# Nanobody recognition of an acidic helical surface on a bacterial sulfurtransferase

A surface rich in carboxylates poses a chemical problem: a binder that covers these groups must compensate for the water it strips from them. On the bacterial sulfurtransferase examined here, aspartates and glutamates lay among aromatic and aliphatic side chains in a mostly helical site. All structures and outcomes were computed rather than measured, with each effect inferred by comparing predicted interfaces.

Target sequence: MLDLSILETLDFDDDGFMTDADAWTPEIGSAIAHVLEIELTDRHWEVIEFSREEYSENGDAPTLRRITKRLNLPTKELYGLFPGGPAKIAAKIAGLPKPTGCI

Starting nanobody: EVQLVESGGGVVQPGRSLRLSCAASGFNIGQYTMHWVRQAPGKGLEWIGNIGLSGSTYYNPSLKSLVTISRDDSTNTLYLQMNSLRAEDTAIYYCARYSYSSNILQYWGKGTLVTVSS

Predicted complex (target, then binder):
């Protein structure tokens, strides 16, 4: 069973995004995904790792288009992995601050 | 600064086991996909396997039964366990960090030499 209590020490903004990306671990990512009722597969982890790398290099989480292009993932498949807003949901699970383009 | 330093190489007899280490600094090793690659004398690079953020491992099918990749996040160290070593396993062994943004193994260690010889 995942230890969801690890989330209690973290700082999240009002929209559910972590405010300090450096506090994140893969265990935290798993806990967030569990709260969002998403079972993480290898494909999920690829998106998560890419999202964190893009944030580290560019200061913002990647857009949906950038994810689909760089990971060669069709848009329909990406919505299947992260229902309800894949770029937003992926950034939450990846422990990133709210993406600039996220309204 | 990202650095990777392999260790644990040396001369070992056929049939023995050996564990290599890769000490990482400048980043958290558990947050990136990490790879092991080797190069035998006069040969090209051969991919051994990787370990992802979840801890899932994938291996070159020809080596799968002989190797195990693991990591210790508390010491920021990647490991390669090799069993039943053969003369053809003589090579320089490298650890490397993958970059999805550039789609390459972006950072490499200096390598550690393993010589399998009686």
């Amino acid at each position: 069973m995942l230890d969801l209590s690890i989330l209690e020490t973290l700082d999240f903004d009002d929209d559910g995004f972590m405010t300090d990306a450096d506090a994140w671990t893969p265990e935290i990512g798993s806990a967030i995904a569990h709260v969002l009722e998403i079972e993480l597969t290898d494909r999920h982890w690829e998106v998560i790792e890419f999202s964190r790398e893009e944030y580290s290099e560019n200061g913002d989480a990647p857009t949906l288009r950038r994810i689909t292009k760089r990971l060669n993932l069709p848009t329909k498949e990406l919505y299947g992995l992260f229902p309800g807003g894949p770029a937003k949901i992926a950034a939450k699970i990846a422990g990133l601050p709210k993406p600039t383009g996220c309204i | 600064e990202v650095q990777l330093v392999e260790s644990g190489g040396g001369v070992v007899q056929p049939g023995r086991s050996l564990r290599l280490s890769c000490a990482a600094s400048g980043f958290n090793i558990g947050q990136y996909t990490m790879h092991w690659v080797r190069q035998a004398p006069g040969k090209g690079l051969e991919w051994i396997g990787n370990i992802g953020l979840s801890g899932s491992t994938y291996y070159n099918p020809s080596l799968k039964s002989l190797v195990t990749i693991s990591r210790d996040d508390s010491t920021n160290t990647l490991y390669l366990q090799m069993n039943s070593l053969r003369a053809e396993d003589t090579a320089i062994y490298y650890c490397a960090r993958y970059s999805y943004s550039s789609n390459i193994l972006q950072y490499w260690g200096k390598g550690t030499l393993v010589t399998v010889s009686s």

Residues were numbered sequentially along each chain, without an antibody numbering scheme. Each variant was made from, and compared with, the best design so far, termed the template.

## The CDR loops across the Glu49 helix

The first variant combined Y32L and S56A. Binder Tyr32 in CDR1 had only grazed target Glu49, as binder Ser56 in CDR2 had grazed target Asp42. The pair was predicted to bind far worse. No reliable pose emerged, a loss that such faint contacts did not explain.

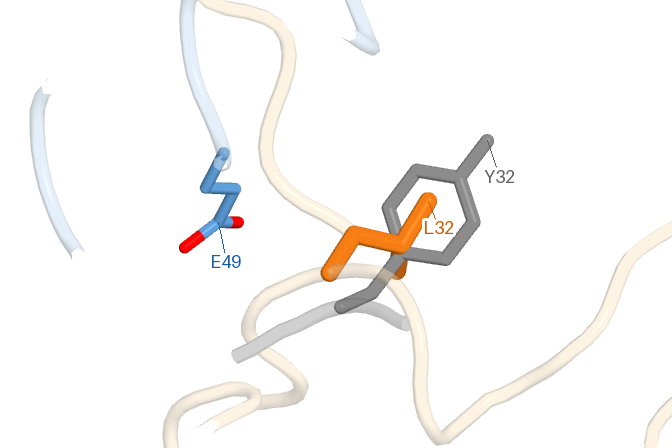
Y32L beside target Glu49, with the old side chain in gray, the new in orange and the target in blue. In every panel, a dashed line is a polar contact in that particular model; the text counts only contacts that most of the models share.

Y32H replaced the same tyrosine, alongside I104Y at a CDR3 position without persistent target contact. This variant scored far below the template and could not be placed confidently. Tyr32 may have supported the loop's shape, although neither variant isolated its role.

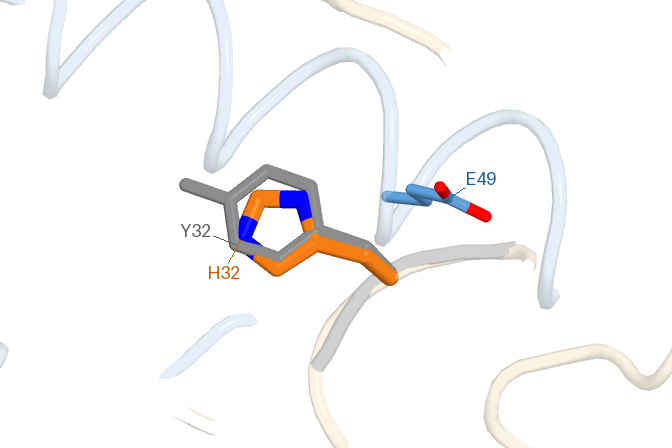
Y32H near target Glu49, overlaid on the template's pose.

G30P and L53V altered binder Gly30, which brushed target Pro26, and Leu53, which lay against target Trp24, Pro26, Trp45 and Glu49. Predicted binding was much weaker, with no dependable pose. Proline may have strained CDR1, or valine may have been too short for the nonpolar patch.

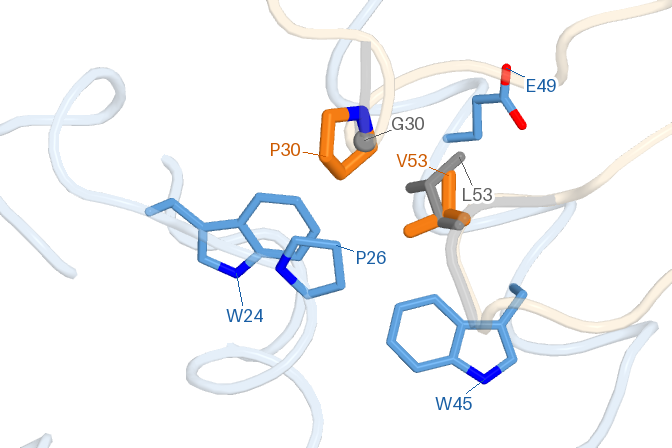
L53V and G30P on the template's pose, with target Trp24, Pro26, Trp45 and Glu49.

Y100A truncated a CDR3 tyrosine that rested on target Glu46, Glu49, Phe50 and Leu71 while its backbone hydrogen-bonded to Glu53. The mutation was expected to hurt severely. The pose became uncertain, suggesting that a methyl group offered too little packing surface.

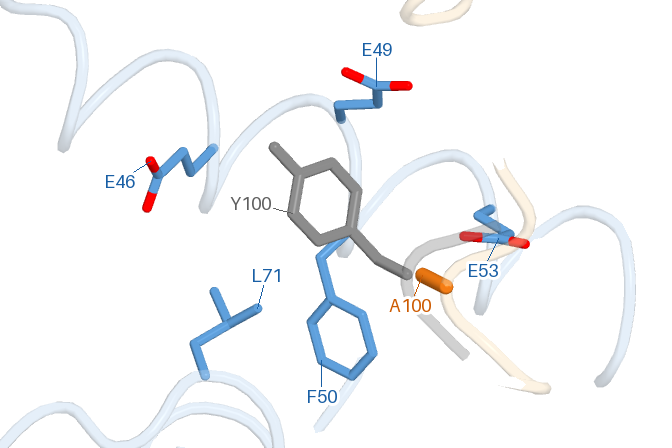
Y100A on the template's pose, among target Glu46, Glu49, Phe50, Glu53 and Leu71.

S54G removed a CDR2 side chain that leaned on target Trp45. The variant was predicted to bind better and became the template. Gly54 scarcely met Trp45 and binder Leu53 lost its packing against Pro26, but binder Ser56 gained a hydrogen bond to target Asp42. Glycine's flexibility plausibly let the loop settle toward that carboxylate.

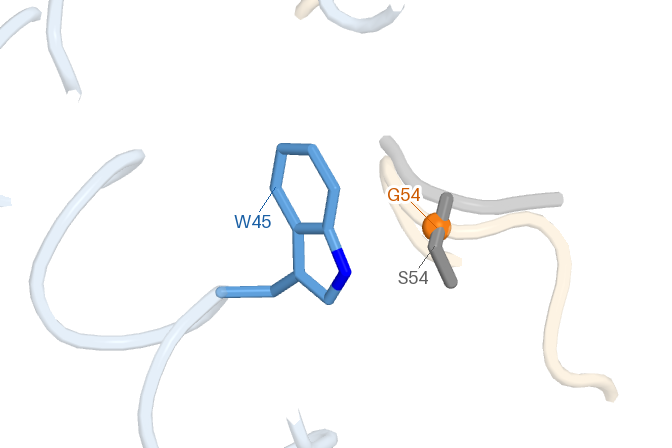
S54G beside target Trp45.

## The aromatic patches at Phe50 and Trp24

Y100F deleted the hydroxyl from the binder ring lying against target Phe50 and its neighbors. It scored below the template. Phe100 kept the same packing partners and backbone hydrogen bond, so the contacts left the decline unexplained.

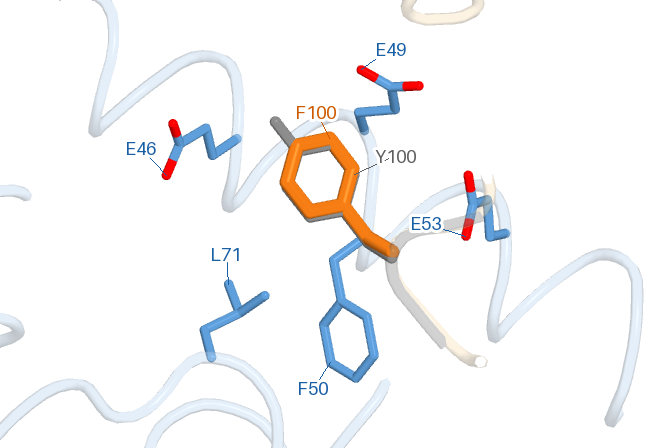
Y100F among target Glu46, Glu49, Phe50, Glu53 and Leu71.

Y100F was next paired with G30T, at the glycine bordering target Pro26. Together they were predicted to bind far worse. Thr30 now pressed against Pro26, and Phe100 retained the tyrosine's contacts. Since the loss exceeded that of Y100F alone, threonine probably added a cost, perhaps by restricting the backbone.

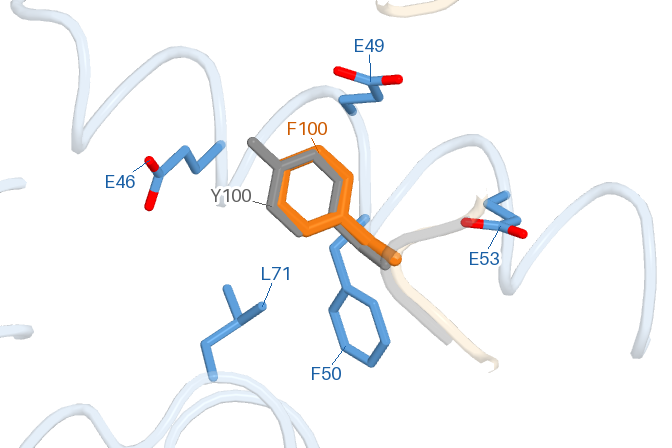
Y100F with target Phe50, Leu71 and nearby glutamates.

Another variant joined Y100F to Q31W. Binder Gln31 in CDR1 had rested on target Trp24 and hydrogen-bonded to its backbone. This combination scored above the template, and both mutations were carried forward. Trp31 preserved those interactions and also reached target Asp22, while contacts at position 100 were unchanged. Because Y100F alone had been unfavorable, the gain was attributable to Trp31, probably through its broader packing surface.

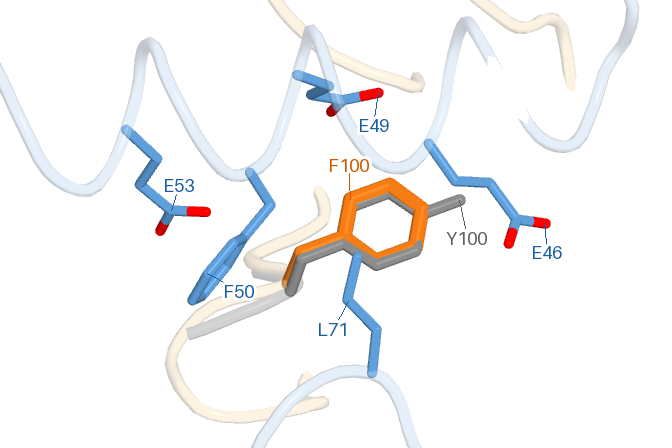
Y100F facing target Glu46, Glu49, Phe50, Glu53 and Leu71.

L53N changed the leucine on the target's Trp24 and Trp45 patch, while S99Y replaced a CDR3 serine hydrogen-bonded to target Glu53. The pair was expected to hurt greatly, and no credible pose was found. Either a polar amide on a nonpolar patch or a bulky ring in serine's place could have been responsible.

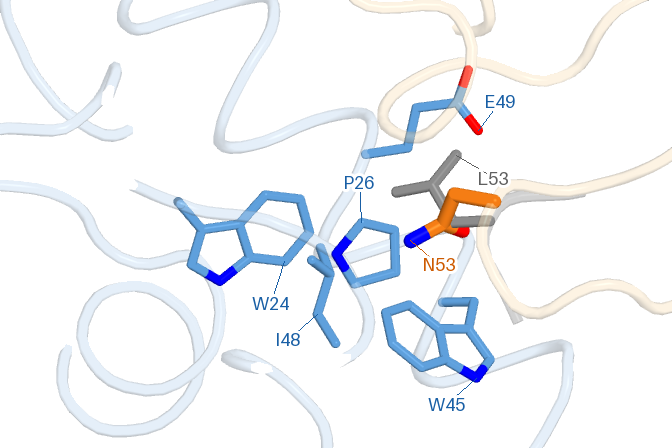
L53N on the template's pose, with target Trp24, Pro26, Trp45, Ile48 and Glu49.

S56E and F100G replaced the binder serine bonded to target Asp42 and the ring covering target Phe50. The variant scored far below the template and lacked a settled pose. Glutamate may have been repelled by Asp42, while glycine would have forfeited the side-chain packing at position 100.

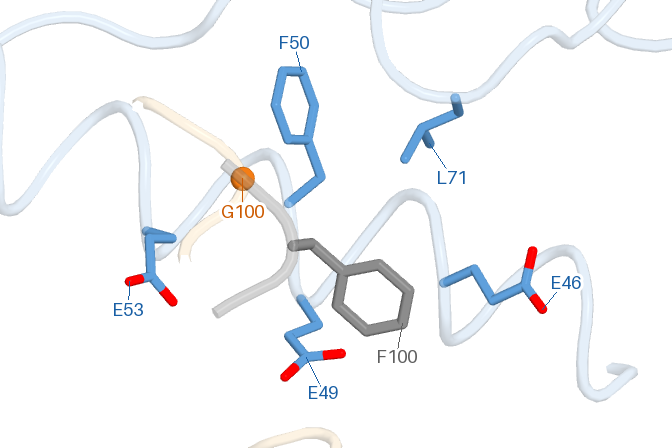
F100G with target Glu46, Glu49, Phe50, Glu53 and Leu71.

## The carboxylates from Glu49 to Glu57

T33V exchanged a hydroxyl for a methyl in CDR1, where Thr33 hydrogen-bonded to target Glu49 through both side chain and backbone. It was predicted to bind much more weakly, and its placement was unreliable. As the two residues are similar in shape, the hydroxyl's bond to the carboxylate probably mattered.

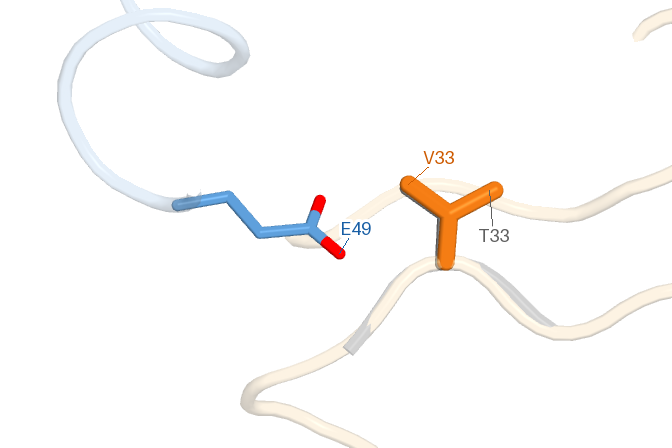
T33V beside target Glu49, overlaid on the template's pose.

Y32F removed the hydroxyl of binder Tyr32, then in light contact with target Glu49 and target Ser56. It scored about level with the template, which was retained. Phe32 lay against target Glu53. The hydroxyl thus appeared dispensable, and the earlier leucine and histidine variants were consistent with a role for the six-membered ring.

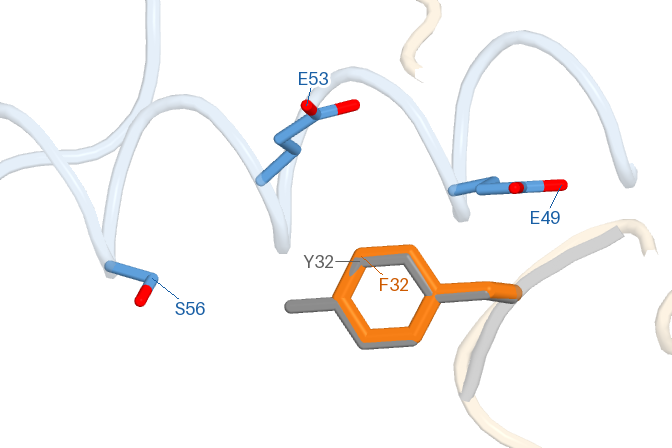
Y32F with target Glu49, Glu53 and Ser56.

G30D, beside target Pro26, accompanied S101D in CDR3. Ser101 had contacted target Glu53, hydrogen-bonded to Glu54 and made backbone bonds to Glu53 and Arg70. Far worse binding was predicted. Asp30 packed against Pro26, whereas Asp101 kept only the Arg70 bond and sat near target Glu57. Repulsion and lost hydrogen bonds were likely causes, though Asp30 may have contributed.

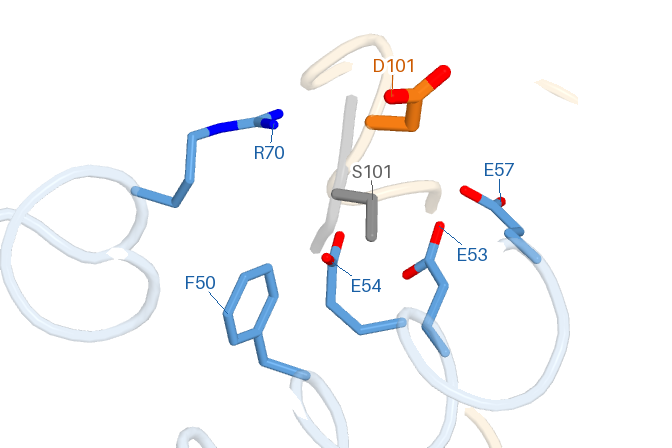
S101D among target Phe50, Glu53, Glu54, Glu57 and Arg70.

G30M and T33K lengthened the binder residues facing target Pro26 and Glu49, respectively. The result fell far below the template. Lys33 kept only the backbone bond to Glu49, and binder Ser101 lost its Glu53 packing and Glu54 bond. Binder Met30, Trp31 and Phe100 gained packing against target Pro26, Arg52 and Glu53, respectively. Apparently neither added contact nor complementary charge made up for the lost hydrogen bonds.

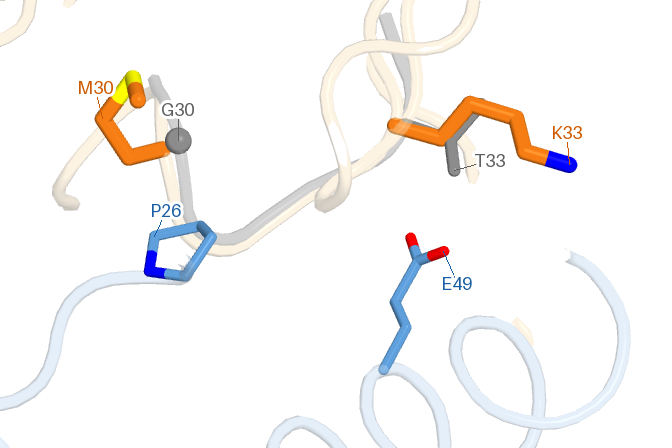
T33K and G30M with target Glu49 and Pro26.

## The central helix and its flanks

L53I and F100V introduced β-branched residues at two sites. Binder Leu53 had touched target Trp24, Pro26, Trp45 and Glu49 in this template, and Phe100 had covered Glu46, Glu49, Phe50 and Leu71. The pair was predicted to bind more tightly and became the template. Ile53 contacted only Trp45 and Glu49, while Val100 met Glu49 and Phe50 and kept the backbone bond to Glu53. The reduced contacts did not explain the gain, and neither mutation could be credited alone.

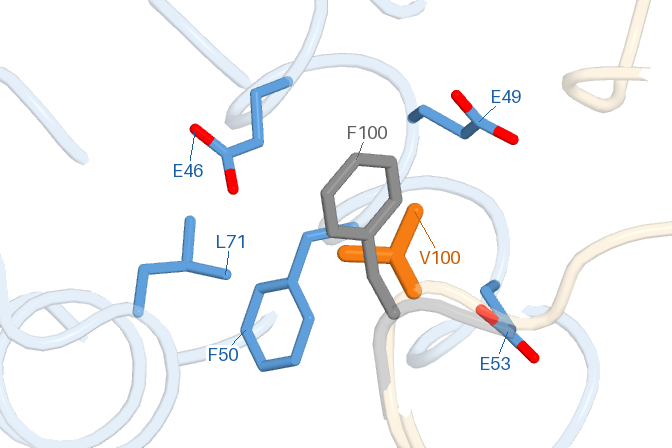
F100V with target Glu46, Glu49, Phe50, Glu53 and Leu71.

I53W enlarged the binder residue seated against target Trp45 and Glu49. It was expected to hurt badly. No trustworthy pose remained, possibly because the indole was too large for the space.

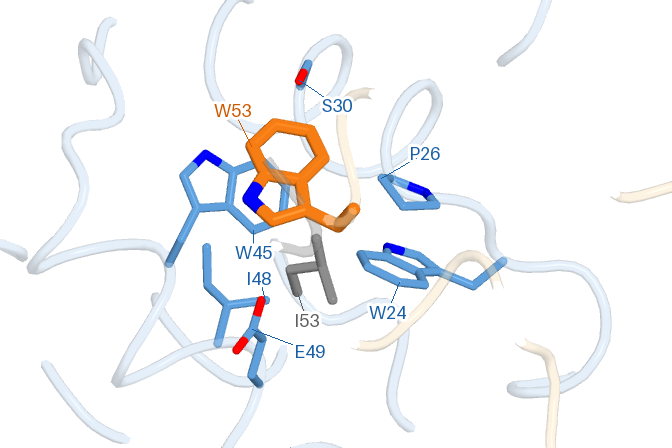
I53W on the template's pose, near target Trp24, Pro26, Trp45, Ile48 and Glu49.

W31Q restored glutamine where the binder's tryptophan spanned target Asp22 and Trp24. The reversion scored far below the template. Gln31 maintained both interactions with Trp24 but lost Asp22, reinforcing the inference that the indole's wider reach was valuable.

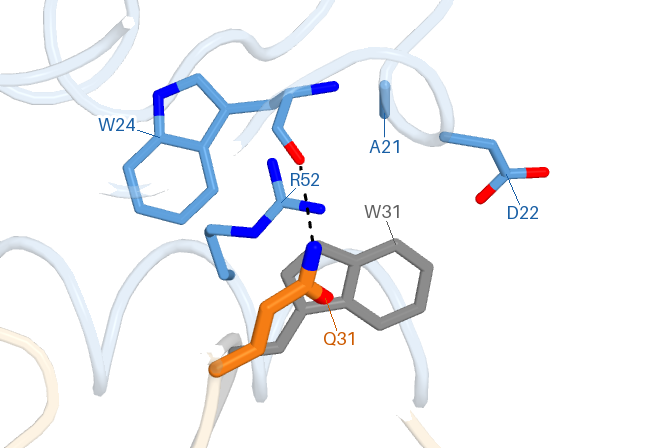
W31Q with target Ala21, Asp22, Trp24 and Arg52.

W31R replaced that same tryptophan, together with N28I at a CDR1 residue skimming target Thr25. Predicted binding weakened sharply. Ile28 made no lasting contact. Arg31 lay on Trp24 and hydrogen-bonded to the backbones of Asp22 and Trp24, but approached target Arg52, suggesting that a cation could meet repulsion even on this acidic surface.

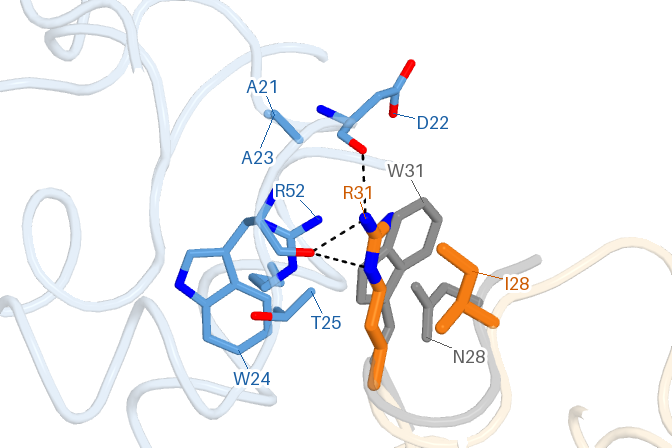
W31R and N28I near target Asp22, Trp24, Thr25 and Arg52.

Y32N and S101R changed the binder tyrosine grazing target Glu49 and Ser56, and the serine that now rested on target Phe50 with backbone bonds to Glu53 and Arg70. This variant was predicted to bind far worse and gave no reliable pose. Loss of the ring, crowding by arginine, or both could have been the cause.

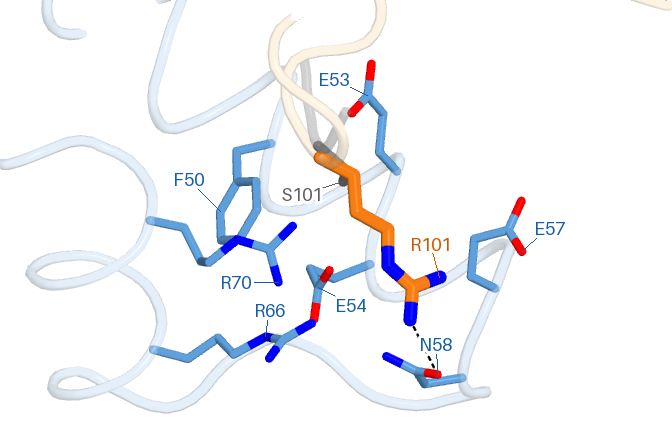
S101R near target Phe50, Glu53, Glu54, Glu57, Arg66 and Arg70.

## The interface as a whole

The best design carried Q31W, L53I, S54G and Y100V. Its interface was modelled with confidence, and it was predicted to bind far better than the starting nanobody.

Final nanobody: EVQLVESGGGVVQPGRSLRLSCAASGFNIGWYTMHWVRQAPGKGLEWIGNIGIGGSTYYNPSLKSLVTISRDDSTNTLYLQMNSLRAEDTAIYYCARYSVSSNILQYWGKGTLVTVSS

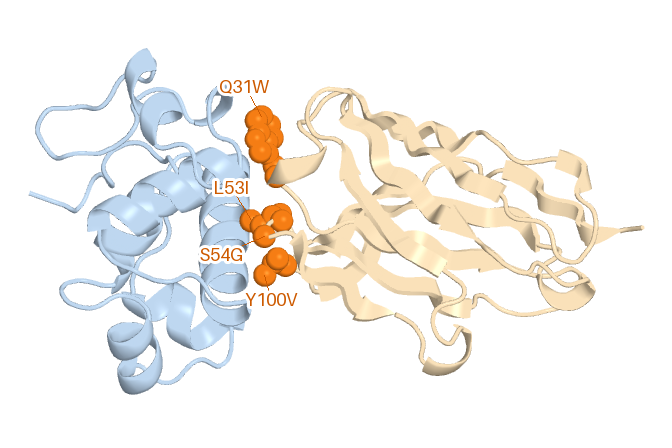
The final complex, with the target in pale blue, the binder in pale orange and side chains differing from the start as orange spheres.

For packing, the predictions favored a broad aromatic at binder position 31, against target Asp22 and Trp24, and the compact branched pair Ile53 and Val100, against Trp45 and Phe50. They also favored glycine at binder positions 30 and 54, and tyrosine or phenylalanine at 32. The target's carboxylates were met by neutral hydrogen-bond donors: binder Thr33 for Glu49, Ser56 and Tyr58 for Asp42, and Ser99 and the backbones of Val100 and Ser101 for Glu53. The Ser101 backbone also engaged target Arg70.

The predictions disfavored removing the hydroxyl at position 33, shrinking position 100 to alanine or enlarging position 53 to tryptophan. Every variant that introduced a charge also scored far lower, although each carried a second mutation. On this acidic site, the modelled preference was for well-placed neutral donors alongside nonpolar side chains sized to each patch.